# Fitting a nanobody to an acidic helix and its neighboring loop

The starting design is a 125-residue nanobody that lies across an acidic helix and the following loop of a cysteine-rich secretory protein family protein from Demequina. All structures and binding changes here are computed predictions, not laboratory observations.

Target: MLRRLAGLVATAALLAGCSSTPPPPDELAQEMFDLANEERVAQGVEPVEWSDCLEEKAADRAEPFIDDPDLEHETLMSSCHEGAKAGENLARSNLSAAEVVEAWMNSAGHRANLLDADFTIGAVTCVLADPGPEGEDSGMRACSFLYEGESPE

Starting nanobody: EVQLVESGGGLVQPGGSLRLSCAASGVTSNPIALGWFRQAPGKGREFVATHFVRGDIVRTNYADSVKGRFTISRDNAGNSVYLQMNSLRAEDTAVYYCLFLVRDELGRPKYNAYWGQGTQVTVSS

Here is the predicted structure of the unmutated complex.
């Protein structure tokens, strides 16, 4: 006794996977700064203060990173605290601020900068990277987090 | 303008207790973190305790030297942070500073870490 059942048509709901674009560059930079300071304080290190001077320098670092994902660190042309210790964490990704800070914490060199107790000021600048053909926001960000300590006395 | 005022310091015998308070005014956003640091004469400022609140996530951390003796807490309004210090020792002698880590909501914040002026704790016979 052969029963042929009509094939069950399963309609799979397609989940739109394009709703997780990172925030605008300025909001992303602020979130990275806040999360880095949260991590510093959690690890027993004083938070760094935001520096408008370092923000300008971080912008100068982030701009070349737009076109060169392998951009290596270079000596800064000037510092905000003359003669101070300096550090830089770069990121080029479509990740959230939390994901970038976590990645920095899992990288020995980036972690060393983020948690360095000698740094007293910092700033983050993020810029749009890899725009689409009509200048669309692709979700890619290039960010520089700069740190400086105090000038030696 | 944000202002933080510590109070509750003083002179206490070893084994005694103190409760430090830090009252904030001018804070318009919920703090991301609340904390206590201390500085003994001739030393750098060192971590004591932090309390983090980010959405529903709450974390509390202590320096190893104070675990089990000190407790950080806050009021529900978030404008005050406290440090209950029990079983005090001579090495706890320091100026204690409170810290508020605050995100300003009106644009890019320039200074989102605020420090009090400090309160002296002296543990001596």
């Amino acid at each position: 006794m052969l029963r042929r059942l009509a094939g069950l048509v399963a309609t799979a709901a397609l989940l739109a996977g394009c709703s997780s674009t990172p925030p605008p560059p300025d909001e992303l930079a602020q979130e990275m700064f806040d999360l880095a300071n949260e991590e510093r304080v959690a690890q027993g290190v004083e938070p760094v203060e935001w520096s408008d001077c370092l923000e300008e320098k971080a912008a100068d670092r982030a701009e070349p990173f737009i076109d060169d994902p392998d951009l290596e660190h270079e000596t800064l042309m000037s510092s905000c605290h003359e003669g101070a210790k300096a550090g830089e964490n770069l990121a080029r990704s479509n990740l959230s601020a939390a994901e970038v800070v976590e990645a920095w914490m899992n990288s020995a060199g980036h972690r060393a900068n983020l948690l360095d107790a000698d740094f007293t000021i910092g700033a983050v600048t993020c810029v749009l990277a890899d725009p689409g053909p009509e200048g669309e926001d692709s979700g890619m960000r290039a960010c520089s987090f700069l740190y400086e300590g105090e000038s030696p006395e | 303008e944000v202002q933080l005022v510590e109070s509750g310091g003083g002179l206490v015998q070893p084994g005694g207790s103190l409760r430090l308070s830090c009252a904030a005014s001018g804070v318009t956003s919920n703090p991301i973190a609340l904390g206590w640091f201390r500085q003994a004469p001739g030393k750098g400022r060192e971590f004591v305790a932090t309390h983090f609140v980010r959405g529903d996530i709450v974390r509390t951390n202590y320096a190893d030297s104070v675990k089990g003796r000190f407790t950080i807490s806050r009021d529900n309004a978030g404008n005050s942070v406290y440090l209950q210090m029990n079983s005090l020792r001579a090495e706890d002698t320091a100026v204690y500073y409170c810290l508020f880590l605050v995100r300003d909501e009106l644009g890019r914040p320039k200074y989102n870490a605020y420090w009090g002026q400090g309160t002296q704790v002296t543990v001596s016979s």

Numbering is sequential along each chain, not by antibody convention. The nanobody's binding loops, CDR1 to CDR3, meet the helix around target Asp34, Glu38 and Val41, while its framework covers target Gly44 to Glu46.

## CDR2 and the base of CDR3

Problem: What do p.Phe52Lys and p.Arg59His in CDR2 do alongside p.Asn112Trp in CDR3?

Solution: The predicted effect is negative. Binder Phe52 originally rests against target Glu38, Val41 and Ala42, while the other two make little contact. The new design has no reliable pose, leaving the cause open.

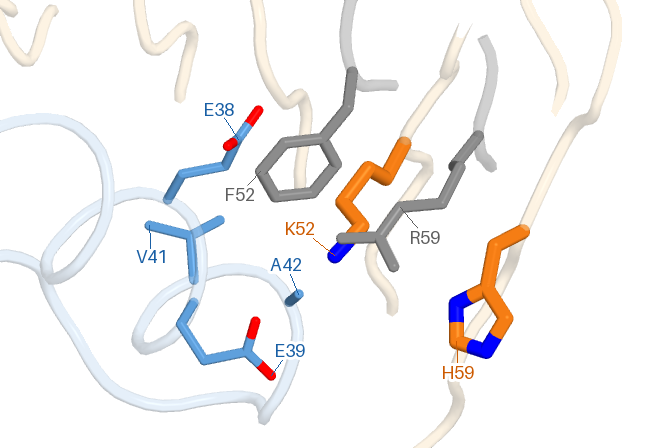
Edits p.Phe52Lys and p.Arg59His near target Glu38, Glu39, Val41 and Ala42, with old side chains gray, new ones orange and target residues blue. Only one of the repeated predictions is pictured each time, with dashes for its possible hydrogen bonds; the discussion ignores those that don't recur across predictions.

Problem: Does p.Leu99Ile in CDR3 matter?

Solution: It is computed to be unfavorable. Binder Leu99 fits against target Val41 and Pro47. Isoleucine branches closer to the backbone and may fit poorly, though no dependable pose confirms this.

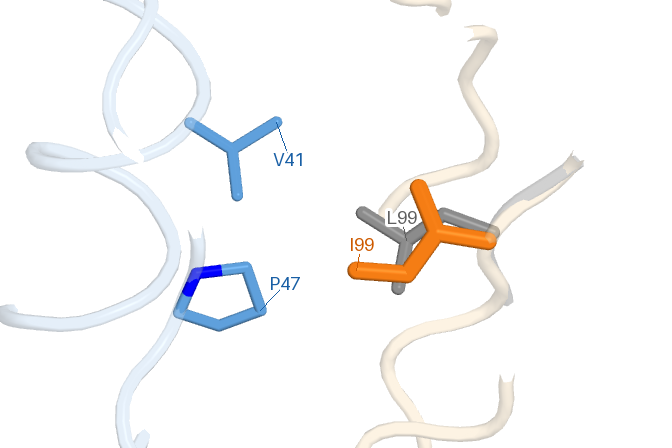
Edit p.Leu99Ile, overlaid on the earlier pose, beside target Val41 and Pro47.

Problem: How does p.Asn112Arg fare?

Solution: Its predicted effect is negative. Binder Asn112 has no steady partner and the arginine design cannot be placed confidently, so contacts offer no explanation.

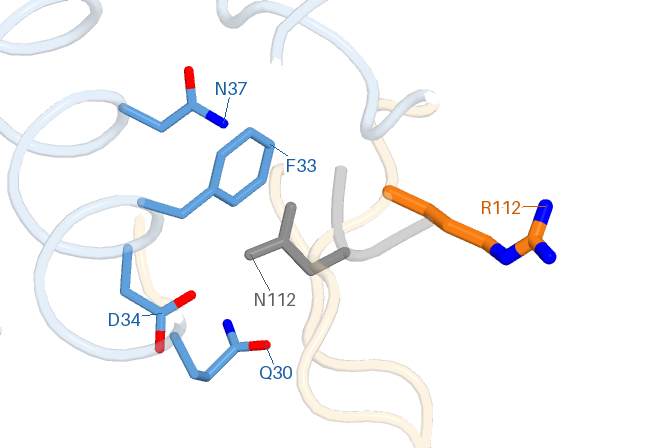
Edit p.Asn112Arg near target Gln30, Phe33, Asp34 and Asn37.

Problem: What about p.Ala113Pro, next door?

Solution: This edit is computed to be favorable and enters the working design. Alanine only grazes target Pro47, whereas proline lies against Pro47 and Glu49 and may stiffen CDR3. Binder Tyr111 gains a backbone hydrogen bond to target Asp34, while binder Lys110 loses its salt bridge to target Asp52.

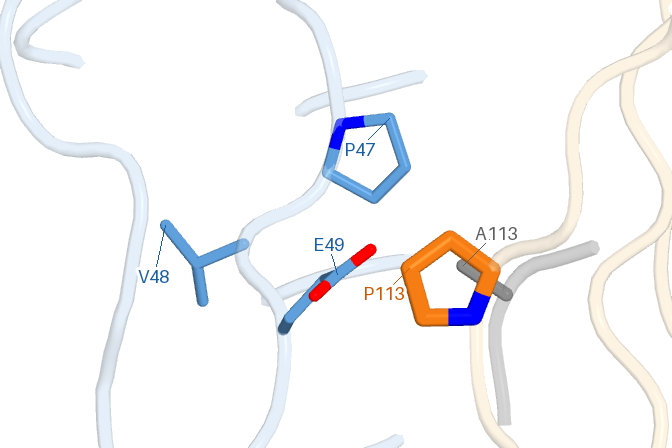
Edit p.Ala113Pro beside target Pro47, Val48 and Glu49.

Problem: What follows from combining p.Thr50Ile, p.Arg108Leu and p.Pro113Lys?

Solution: Together they have a negative predicted effect. They replace the new proline, a threonine touching target Val41 and an arginine paired with target Glu55. No trustworthy pose emerges, and no single edit can be blamed.

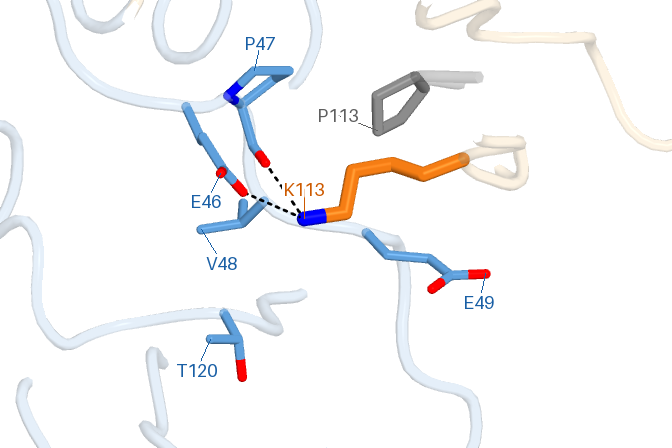
Edit p.Pro113Lys near target Glu46, Pro47 and Glu49.

## Along the acidic helix

Problem: What happens with p.Ile32Asn in CDR1, plus p.Lys110Val and p.Tyr111Leu in CDR3?

Solution: The predicted effect is strongly positive, and all three join the working design. Binder Asn32 hydrogen-bonds to target Glu38, which isoleucine merely brushes. Leu111 trades tyrosine's contact with target Asp34 for Gln30, Phe33 and Trp50, a largely aromatic patch suited to leucine. Position 110 goes from marginal contact to none that persists. The edits' separate contributions are unresolved.

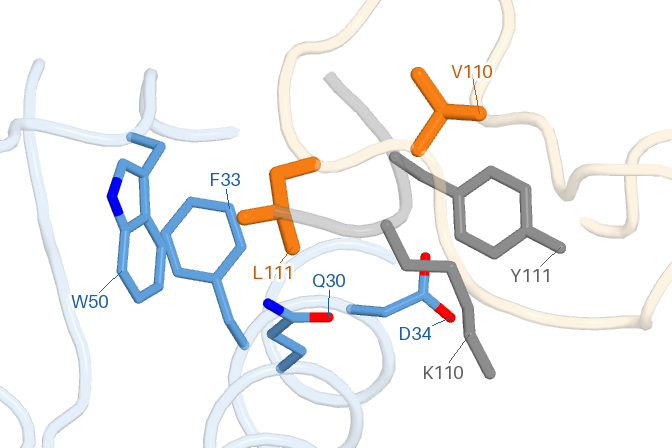
Edits p.Tyr111Leu and p.Lys110Val with target Gln30, Phe33, Asp34 and Trp50.

Problem: How does p.Asn32Leu compare?

Solution: It is computed to be strongly unfavorable. Leucine still touches target Glu38 but cannot hydrogen-bond to it, and binder Arg103 loses its salt bridge to target Glu31. This acidic spot appears to prefer a polar partner.

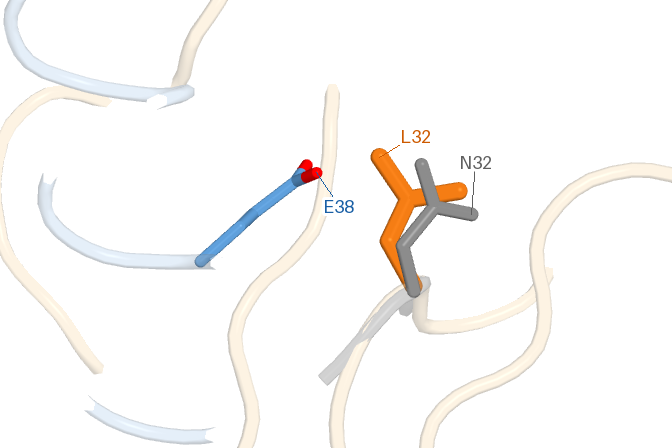
Edit p.Asn32Leu beside target Glu38.

Problem: What do the tyrosine edits p.Phe52Tyr, p.Arg103Tyr and p.Pro113Tyr do together?

Solution: The predicted effect is about neutral, so the working design stays. Binder Tyr52 and Tyr103 hydrogen-bond to target Glu38, and Tyr113 to target Glu49. These gains may be offset by losing binder Arg103's salt bridges and Asn32's hydrogen bond.

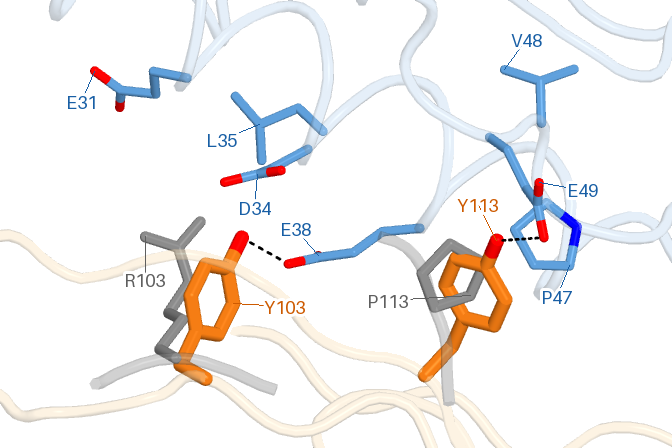
Edits p.Arg103Tyr and p.Pro113Tyr with target Asp34, Glu38, Pro47 and Glu49.

Problem: Does p.Arg59Thr in CDR2 shift the prediction?

Solution: Hardly at all, and it is not kept. Threonine gives up arginine's salt bridge to target Glu39, suggesting that this pairing adds little.

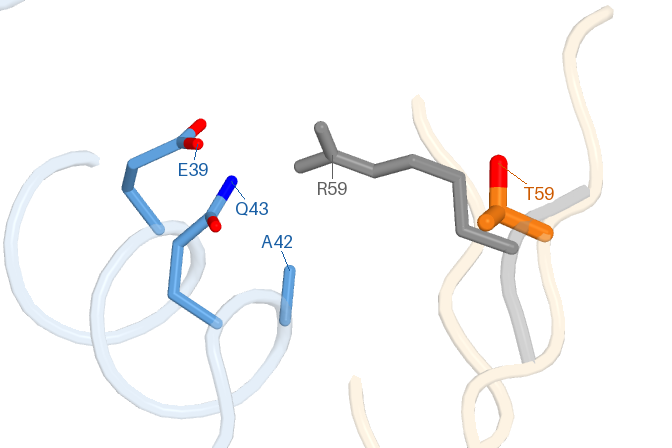
Edit p.Arg59Thr near target Glu39, Ala42 and Gln43.

Problem: How does CDR3 respond to p.Arg108Gly, p.Leu111Asn and p.Pro113Ala?

Solution: The set is computed to be roughly neutral and is left behind. Position 108 has no steady contact either way. Binder Asn111 leaves the aromatic patch for a backbone hydrogen bond to target Asp34, which may compensate, while Ala113 keeps target Pro47 but loses Glu49.

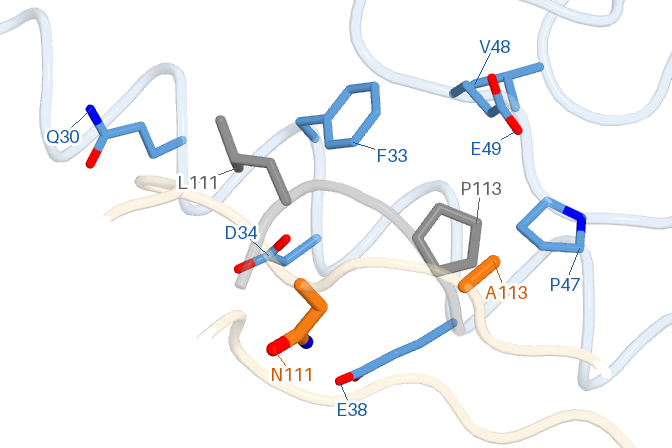
Edits p.Leu111Asn and p.Pro113Ala with target Phe33, Asp34, Pro47 and Glu49.

Problem: What comes of shrinking a CDR2 side chain with p.Phe52Val?

Solution: The predicted effect is positive, and the working design takes valine. Phenylalanine at this stage touches target Glu38 and Ala42; valine also reaches Val41, and binder Asn32 gains a hydrogen bond to target Asp34. The smaller hydrophobic group may let the helix sit more snugly.

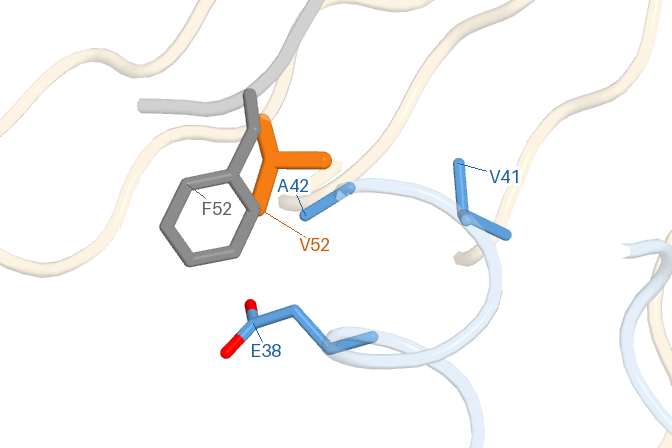
Edit p.Phe52Val against target Glu38, Val41 and Ala42.

## CDR3 across helix and loop

Problem: What does p.Pro113Tyr do alone?

Solution: It is computed to be unfavorable. Tyrosine keeps proline's contacts with target Pro47 and Glu49, but binder Arg103 loses its salt bridges and Asn32 its bond to target Asp34. The cost may therefore arise away from the edit.

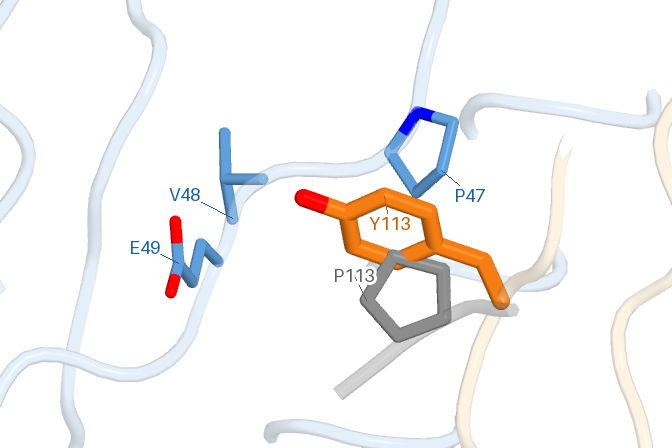
Edit p.Pro113Tyr beside target Pro47, Val48 and Glu49.

Problem: How much does p.Arg103Pro change?

Solution: Predicted binding is about level, and arginine stays. Proline forfeits the salt bridges to target Glu31 and Asp34, and binder Asn32 loses its hydrogen bonds. New contacts from binder Arg108 to target Trp50 and Glu55 may make up the difference.

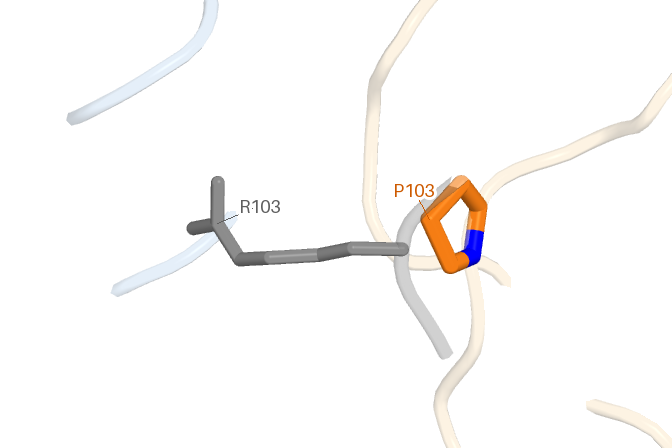
Edit p.Arg103Pro, with the old binder overlaid on the new pose and no target residue close enough to draw.

Problem: And p.Arg103Lys, which keeps the charge?

Solution: This is computed to be about neutral and is not adopted. Lysine pairs with target Asp34 but not Glu31, so the latter bridge looks dispensable.

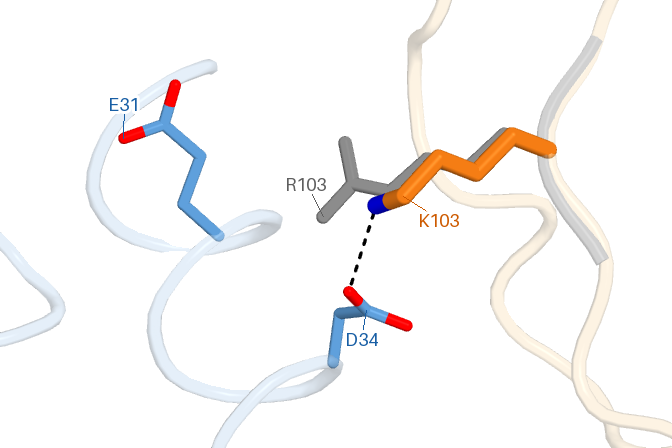
Edit p.Arg103Lys near target Glu31 and Asp34.

Problem: What if p.Arg103Lys comes with p.Leu34Val in CDR1 and p.Asn112Lys?

Solution: The prediction barely moves, and the working design stands. Binder position 34 only skims target Val41 either way, and Lys103 again pairs with target Asp34. Lys112 loses asparagine's hydrogen bond to the target Trp50 backbone, perhaps balanced by binder Arg108 reaching Trp50 and Glu55.

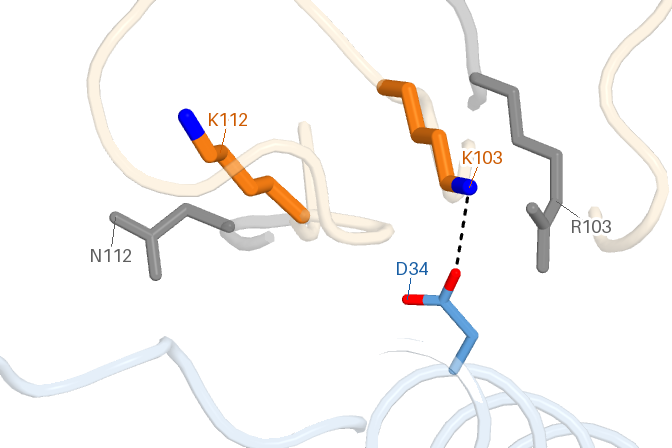
Edits p.Arg103Lys and p.Asn112Lys with target Asp34, the old binder overlaid on the new pose.

Problem: Where do p.Thr50Arg, p.Arg59Ser and p.Leu111Val lead?

Solution: Their predicted effect is strongly negative. In the working design, Thr50 touches target Val41 and hydrogen-bonds to its backbone, Arg59 pairs with target Glu39, and Leu111 covers the aromatic patch. A bulky Arg50 might crowd the helix, but with combined edits and no credible pose, that is conjecture.

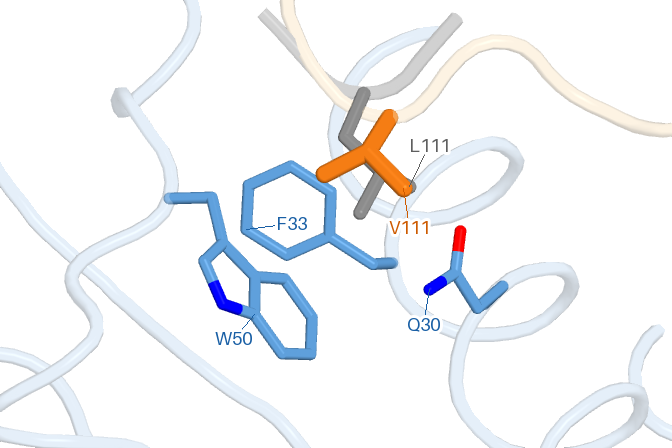
Edit p.Leu111Val near target Gln30, Phe33 and Trp50.

Problem: What is the effect of p.Arg103His?

Solution: It is computed to be essentially neutral, so arginine remains. A hydrogen bond to target Asp34 replaces the salt bridges to Glu31 and Asp34, consistent with a tolerant position.

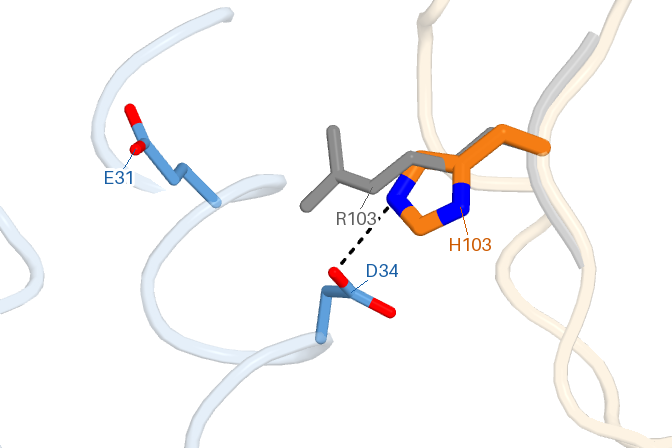
Edit p.Arg103His near target Glu31 and Asp34.

Problem: What happens when p.Pro113Ala alone restores the original residue?

Solution: Little changes in the prediction, and proline is retained. Alanine holds target Pro47 but loses Glu49, while binder Arg108 picks up target Trp50 and Asp52. Proline's earlier advantage apparently depends on the surrounding sequence.

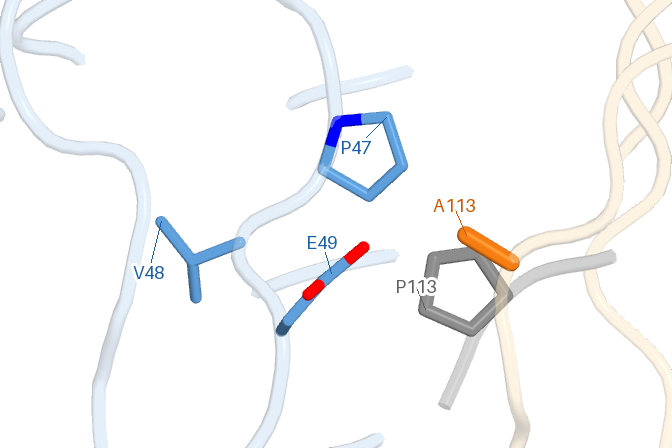
Edit p.Pro113Ala beside target Pro47, Val48 and Glu49.

## The whole interface

The best design carries p.Ile32Asn, p.Phe52Val, p.Lys110Val, p.Tyr111Leu and p.Ala113Pro. It is computed to be far more favorable than the start, with a confidently modelled interface.

Final nanobody: EVQLVESGGGLVQPGGSLRLSCAASGVTSNPNALGWFRQAPGKGREFVATHVVRGDIVRTNYADSVKGRFTISRDNAGNSVYLQMNSLRAEDTAVYYCLFLVRDELGRPVLNPYWGQGTQVTVSS

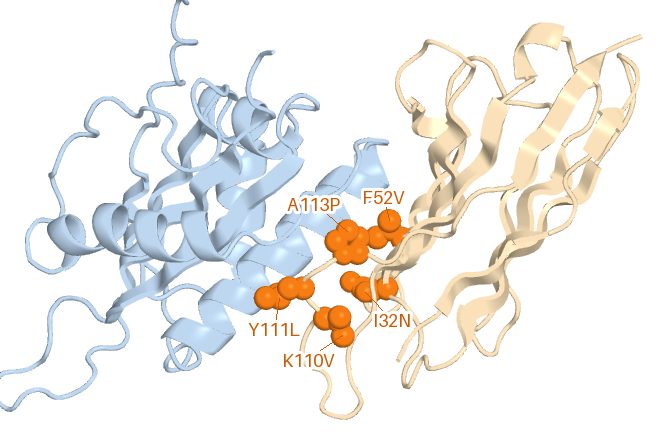
The final complex, with the target pale blue, the binder pale orange and side chains that differ from the start as orange spheres.

The predictions favor polar partners for the helix's acids and compact hydrophobic groups around target Val41 and Pro47. On the binder, single edits support asparagine over leucine at 32, valine over phenylalanine at 52, and leucine over isoleucine at 99. Position 113 suits proline or, in the final setting, alanine.

Binder Thr50 on the helix, Leu111 on the aromatic patch, and framework Phe37, Arg45, Phe47 and Trp115 on the target loop also carry the modelled interface, though none is tested alone. Salt bridges from binder positions 59 and 103 appear replaceable. The predictions argue against a hydrophobic residue at 32, tyrosine alone at 113 and, at least in the starting design, arginine at 112.